Mutations in a minibinder against a phage tail assembly protein

The target is a phage tail assembly protein from Enterobacterales.

Target sequence: MSVTLTTPIKRGNIEVTTIAISNTIKQAGSLRGLRLVDVLNFDYDAVSTLLTRVTAPALTAADIAGLDTGDFVALIEEITPFLTKAAPSVPNVAETGSK

Starting binder sequence: SREEIERVAARAAYFLPLFNNLIQFDMKRIGPDPEIEREVNEIRREGKFPSPERVERLLKEVLKVSRDPELKRELVKTYRRYRRAYRRLRRLLN

The predicted pose of the binder on its target:
Amino acid sequence: MSVTLTTPIKRGNIEVTTIAISNTIKQAGSLRGLRLVDVLNFDYDAVSTLLTRVTAPALTAADIAGLDTGDFVALIEEITPFLTKAAPSVPNVAETGSK
Amino acid sequence: SREEIERVAARAAYFLPLFNNLIQFDMKRIGPDPEIEREVNEIRREGKFPSPERVERLLKEVLKVSRDPELKRELVKTYRRYRRAYRRLRRLLN
């Protein structure tokens, strides 16, 4: 449950190279103030807020906005299993419109 | 089969939100584009899988303004994965 950053984050004299996903992601409190639909749709502000709460060391919104794209995607992949468990419903495929 | 439909739908349900998220991620760095943001929001609000043609039009608009080669590659890759899943799903439902 960790991501090794391609571009380390500098914190004073220390470089943060590894971001872990904390077990707090399993707690309902990690989603306080967020709408589940926004998190499941990967709304950027919702995902950014969640990441600030569940990363160790904690990332700020500015840290997240400055990530390499690959590192950002890797973080999304690390949290995805917990999000799919929180949302058992999947869009109804019989009602999926292509017209 | 039902299992295959569900598996393919799950892939589409992952790649579309990821595609939209990457657009928003880029907009945080280059500044918002009202037409791009409106289309992302409309796709989310509709709650169904948009046609690949619609998503491709959105992709092309983002590619015009994005300055990040890695993000552009990820967007194209994610669009193609969504398109593949969408087309497979449509064939299975016919």
């Amino acid at each position: 449950m960790s991501v090794t950053l391609t571009t380390p984050i500098k914190r004073g004299n220390i470089e943060v190279t590894t971001i872990a996903i904390s077990n707090t992601i399993k707690q309902a409190g990690s989603l306080r103030g967020l709408r589940l639909v926004d998190v499941l749709n990967f709304d950027y502000d919702a995902v950014s807020t969640l990441l600030t709460r569940v990363t160790a060391p904690a990332l700020t919104a500015a840290d997240i906005a400055g990530l390499d794209t690959g590192d950002f995607v890797a973080l999304i992949e690390e949290i995805t299993p917990f999000l799919t468990k929180a949302a058992p419903s999947v869009p109804n495929v019989a009602e999926t419109g292509s017209k | 089969s039902r299992e295959e439909i569900e598996r393919v739908a799950a892939r589409a349900a992952y790649f579309l939100p990821l595609f939209n998220n990457l657009i928003q991620f880029d907009m945080k760095r280059i500044g918002p584009d009202p037409e791009i943001e409106r289309e992302v929001n409309e796709i989310r609000r509709e709650g169904k899988f948009p046609s690949p043609e619609r998503v491709e039009r959105l992709l092309k608009e983002v590619l015009k303004v994005s300055r990040d080669p890695e993000l552009k590659r990820e967007l194209v890759k994610t669009y193609r994965r969504y398109r593949r899943a969408y087309r497979r799903l449509r064939r299975l439902l016919n």

Every structure and effect described here comes from a computer prediction, and none has been measured.

1. The binder mutation L93->V, in helix 4, is predicted to leave binding about the same. The leucine only grazes V93 of the target, and the shorter valine makes no lasting contact, so there seems to be little to lose here. The starting design remains the template, the best design so far, on which each new mutation is made.

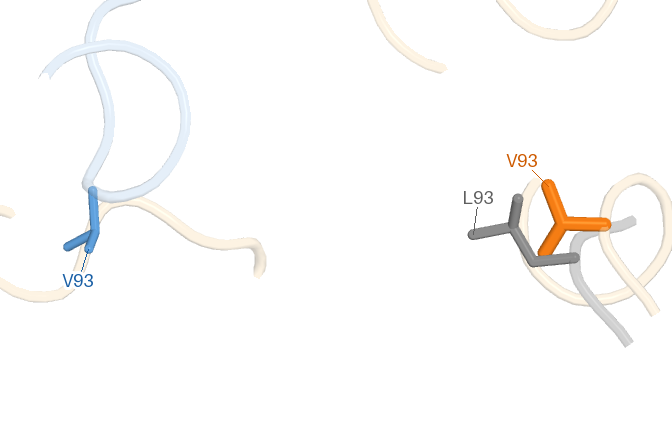
L93->V beside target V93, with the old side chain in gray, the new one in orange and the target residue in blue. Dashes in these pictures mark polar contacts in a single prediction; a bond that most other predictions lack is treated as absent in the text.

2. Q24->Y, in helix 1, is predicted to impair binding. The glutamine lies against target Y44 and hydrogen-bonds to its backbone and to target D43. Tyrosine keeps only the packing, and binder R44 also loses its bond to the backbone of target N41. The ring is probably a poor substitute for an amide that fits these polar groups, and it is not kept.

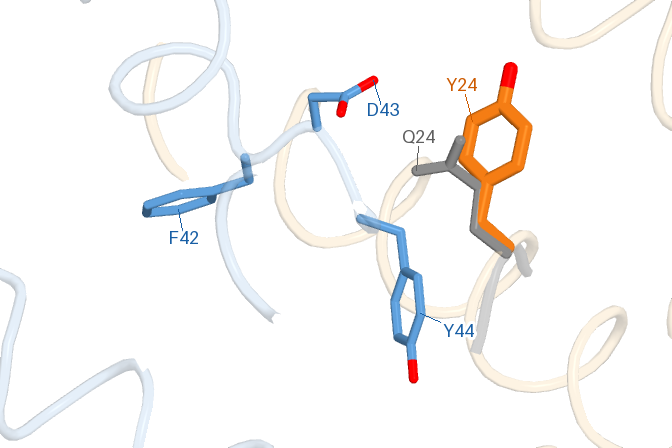
Q24->Y with target F42, D43 and Y44.

3. With A9->W in helix 1, predicted binding hardly changes. Alanine just brushes target V93, whereas tryptophan rests against P91 and T96 in the target's C-terminal tail. Covering more of this loop region brings no evident benefit, and the template keeps its alanine.

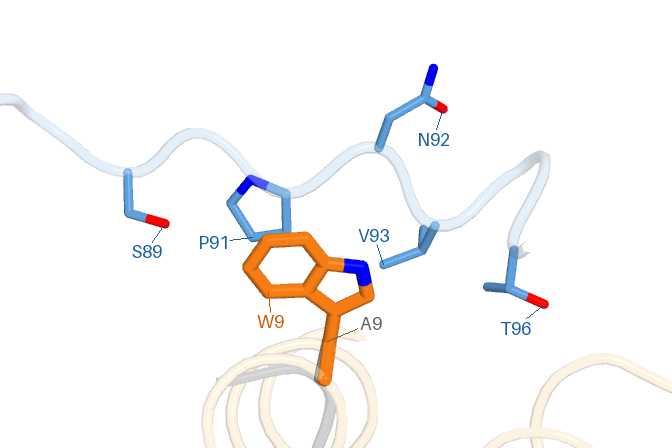
A9->W with target P91, V93 and T96.

4. This round makes R44->K in helix 2, which is predicted to impair binding. Arginine lies against target D43, forms a salt bridge with it and hydrogen-bonds to the backbone of target N41 and F42. Lysine retains only the salt bridge. Binder L22 also parts from target V73, and binder Q24 loses its bond to D43. Charge alone appears not to replace the broad, hydrogen-bonding guanidinium group, and R44 stays.

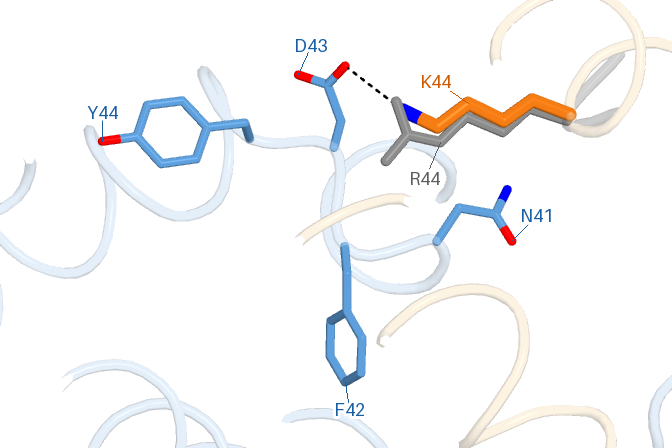
R44->K with target N41, F42 and D43.

5. E74->D, in helix 4, is predicted to impair binding severely. Glutamate sits against target T69, while aspartate, a methylene shorter, scarcely reaches T69 or V73. Binder L22 again loses target V73, and binder Q24 its bond to target D43. The shorter side chain may disturb how the binder is seated, though these modest changes do not fully explain so large an effect. The mutation is dropped.

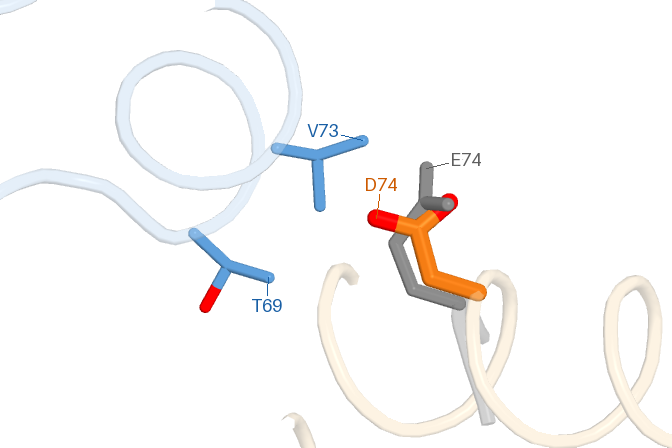
E74->D with target T69 and V73.

6. The charge reversal K28->E, in helix 1, has little predicted effect on binding. Both side chains lean on target Y44, but the salt bridge to target D45 gives way to neighbouring negative charges, and binder L22 loses contact with target V73. The ion pair may contribute little, as is common where water screens charges. The template is unchanged.

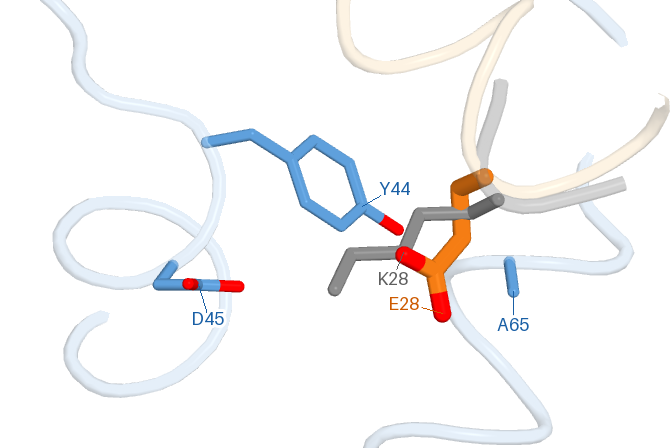
K28->E with target Y44, D45 and A65.

7. R44->Y, in helix 2, is predicted to impair binding greatly. No reliable arrangement of the complex emerges, so the tyrosine's contacts cannot be described. It lacks the charge with which arginine pairs with target D43 and, like lysine, has no guanidinium to offer the backbone of target N41 and F42. That could explain why it fares worse than lysine. Arginine is retained.

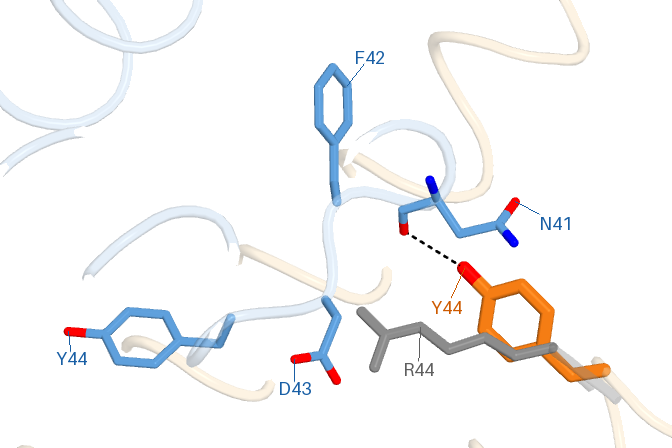
R44->Y with target N41, F42, D43 and Y44.

8. P17->N, in helix 1, is predicted to improve binding. Asparagine preserves proline's packing against target N41 and F42 and adds a hydrogen bond to the backbone of target L40. Elsewhere, binder K48 meets target E95, and binder R90 bonds to the backbone of target T96. The gain may come from these contacts or from relieving the helix of a proline, which cannot donate a backbone hydrogen bond. This design becomes the template.

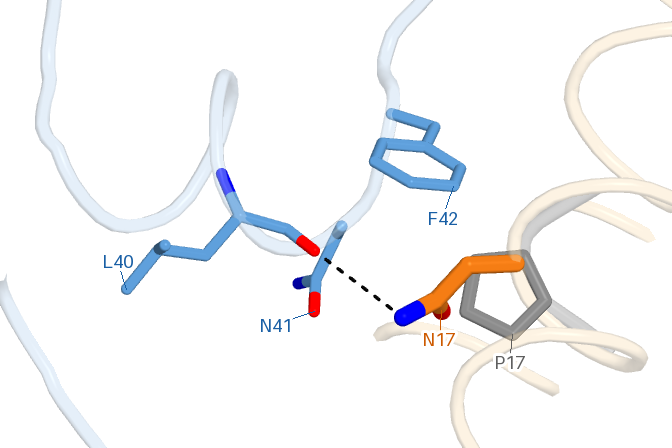
P17->N with target L40, N41 and F42.

9. A turn further along helix 1, N21->I is predicted to improve binding. Asparagine touches target F42 and F72 and hydrogen-bonds to the F42 backbone. Isoleucine gives up that bond but nestles among target F42, Y44, V47, F72 and I76. A nonpolar side chain seems to suit this hydrophobic pocket well enough to outweigh losses elsewhere: binder L18 leaves target F42, and binder Q24 and R90 lose their bonds to target D43 and the T96 backbone, respectively. The template now carries N17 and I21.

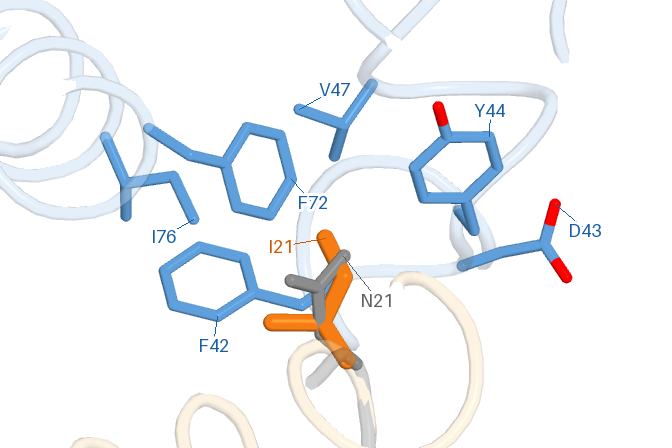
N21->I with target F42, Y44, V47, F72 and I76.

10. In a binder loop, F49->L leaves predicted binding level with the new template. Phenylalanine rests on target P91 and V93, whereas leucine finds no stable partner, and binder L71 also separates from target T69. The ring's contact with the tail appears dispensable, but removing it gains nothing and F49 stays.

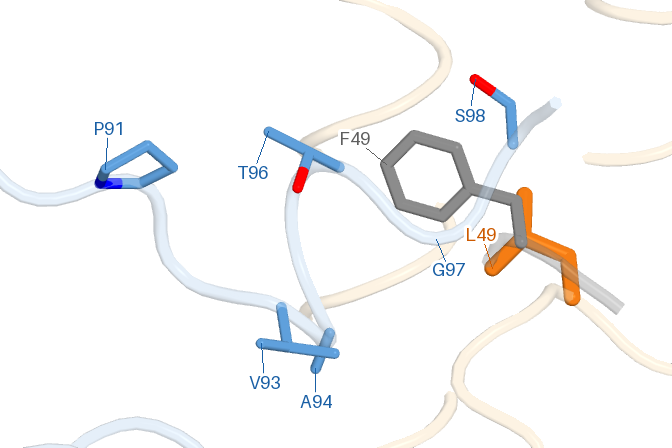
F49->L with target P91, V93 and T96.

11. Enlarging the same residue with F49->W is predicted to make little difference. Tryptophan gives up the packing against target P91 and V93 and merely skims target E95 and T96. Since both a smaller and a larger side chain are tolerated, this position probably bears little of the interaction. The mutation is not carried forward.

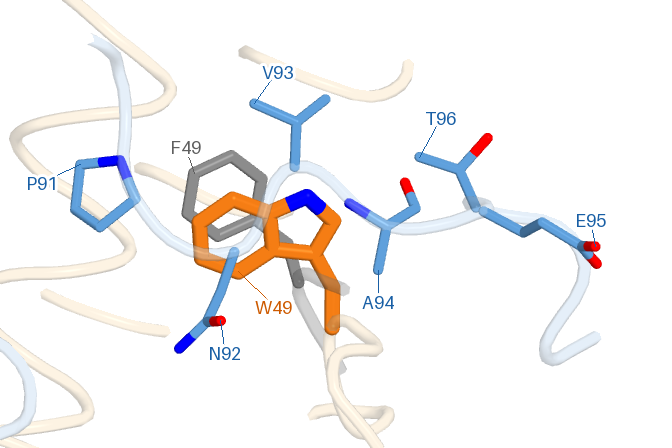
F49->W with target P91, V93, E95 and T96.

12. The nearby loop mutation G47->V is neutral for predicted binding. Glycine lies just within reach of target P91 and N92. Valine makes no persistent contact, and binder F49 loses its hold on P91. This again suggests that the loop's contacts with the tail matter little, and the template keeps G47.

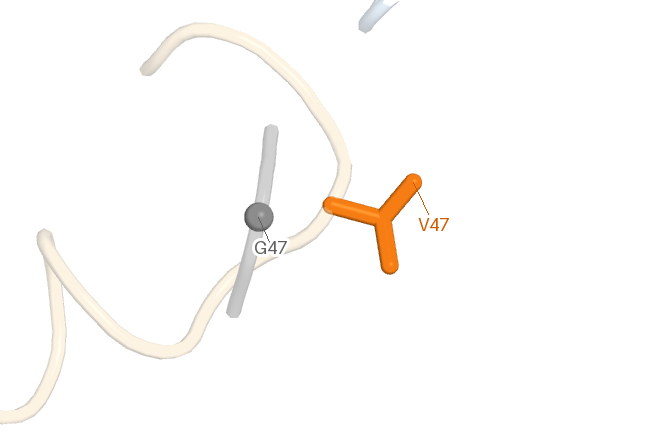
G47->V, with the old binder laid onto the new pose and no target residue near enough to be drawn.

13. Back in helix 1, I21->V leaves binding essentially unchanged in the prediction. Valine still meets target F42, Y44 and F72 but falls short of V47 and I76, and the salt bridge between binder R44 and target D43 disappears. Taken with round 9, this suggests that nonpolar character matters more here than filling the whole pocket. Isoleucine remains.

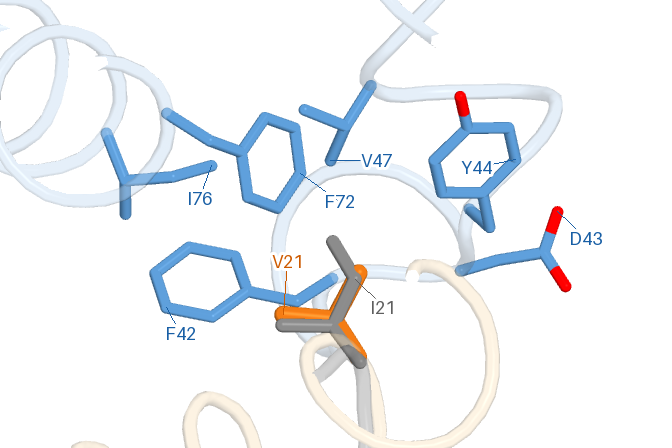
I21->V with target F42, Y44, V47, F72 and I76.

14. At the adjacent position, L22->V is predicted neither to improve nor to impair binding appreciably. Leucine presses against target V73, while valine only brushes it and target T69. Binder L18 regains target F42, binder R29 hydrogen-bonds to T69 and binder E74 meets target G70, but binder D68 and L71 both lose T69. These gains and losses may cancel, and the template stands.

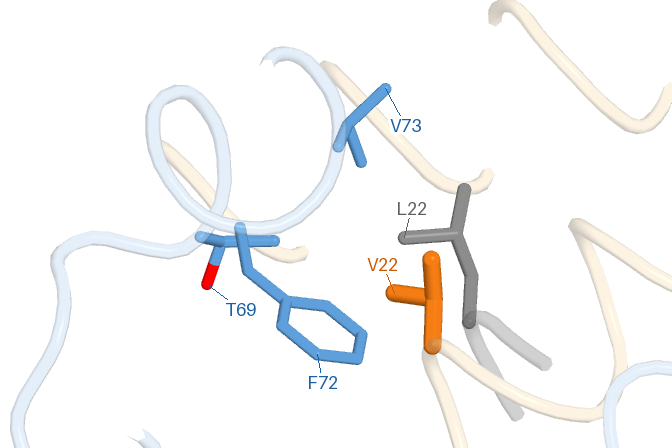
L22->V with target T69, F72 and V73.

15. Removing a hydroxyl in helix 4 with Y86->F brings no clear change in predicted binding. Tyrosine lies against target T96, and phenylalanine against target V93 instead. The ring trades one tail residue for another, so the hydroxyl seems unimportant to the interface. Y86 is kept.

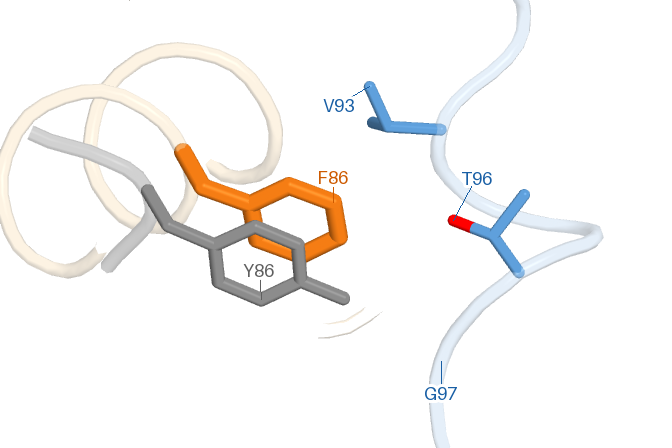
Y86->F with target V93, T96 and G97.

16. After A13->H in helix 1, computed binding is much as before. Alanine has only a glancing contact with target S89. Histidine hydrogen-bonds to target N41 and rests against target P91, while binder L71 loses target T69. The new bond may do no more than repay the cost of taking polar groups out of water, and the mutation is not adopted.

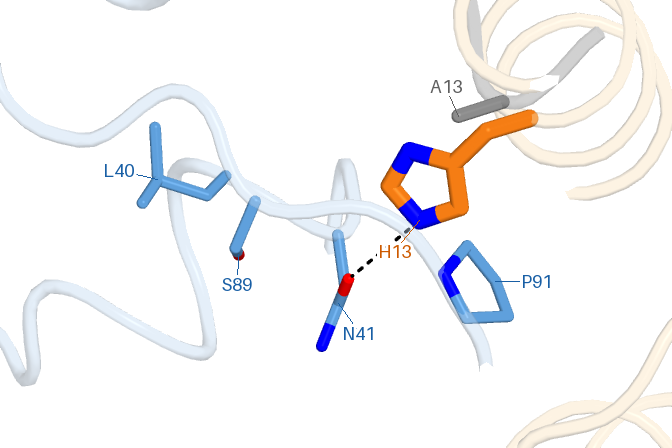
A13->H with target N41, S89 and P91.

17. E70->K reverses a charge in helix 4, and predicted binding holds steady. Glutamate touches target T69 and hydrogen-bonds to the backbone of T69 and G70, but sits close to the negative charge of target D68. Lysine loses those bonds, packs against target D68 and T69, and forms a salt bridge with that aspartate. Meanwhile, binder R44 loses its bridge to target D43. The losses may offset the better charge match, and E70 stays.

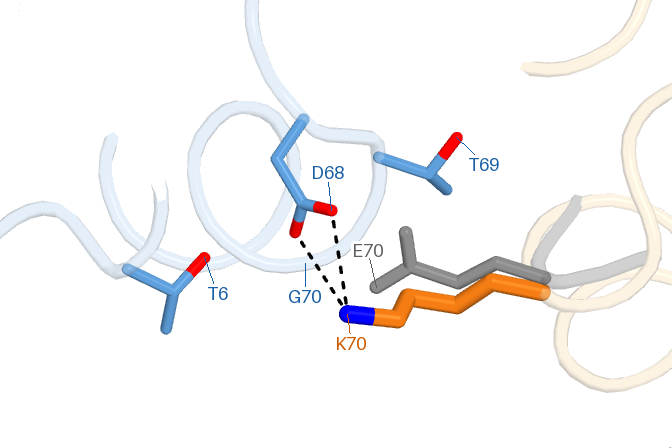
E70->K with target D68, T69 and G70.

The best design overall is the template from round 9, carrying P17->N/N21->I. Together these mutations are predicted to improve binding greatly over the start, and the interface is modelled with confidence.

Final binder sequence: SREEIERVAARAAYFLNLFNILIQFDMKRIGPDPEIEREVNEIRREGKFPSPERVERLLKEVLKVSRDPELKRELVKTYRRYRRAYRRLRRLLN

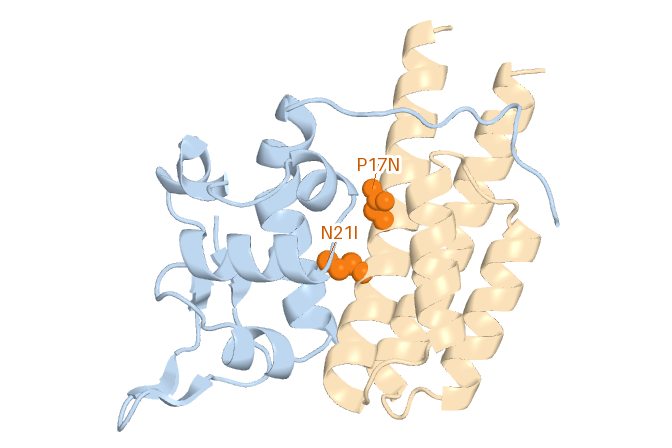
The whole final complex, with the target in pale blue, the binder in pale orange and the side chains that differ from the start as orange spheres.

The predictions favor a binder that lays helix 1 across the hydrophobic patch formed by target F42, Y44, V47, F72 and I76. Binder position 21 does best with a nonpolar side chain, isoleucine and valine serving about equally. Binder F25 lies on target Y44, A65, T69 and F72, although no round tests its contribution. At position 17, asparagine is preferred to proline. Its bond to target L40 is absent from the final model, so the benefit may lie partly in a more regular helix.

Around this patch, the predictions favor glutamine at binder position 24, bonding to the backbone of target Y44, arginine at 44 beside target D43, and glutamate at 74, long enough to reach target T69. The substitutions to avoid are tyrosine at 24, lysine at 44 and, above all, tyrosine at 44 and aspartate at 74. Keeping a residue's charge is therefore no guarantee of keeping predicted binding. By contrast, reversing the charge at binder position 28 or 70, or adding and removing contacts with the target's tail, makes little predicted difference.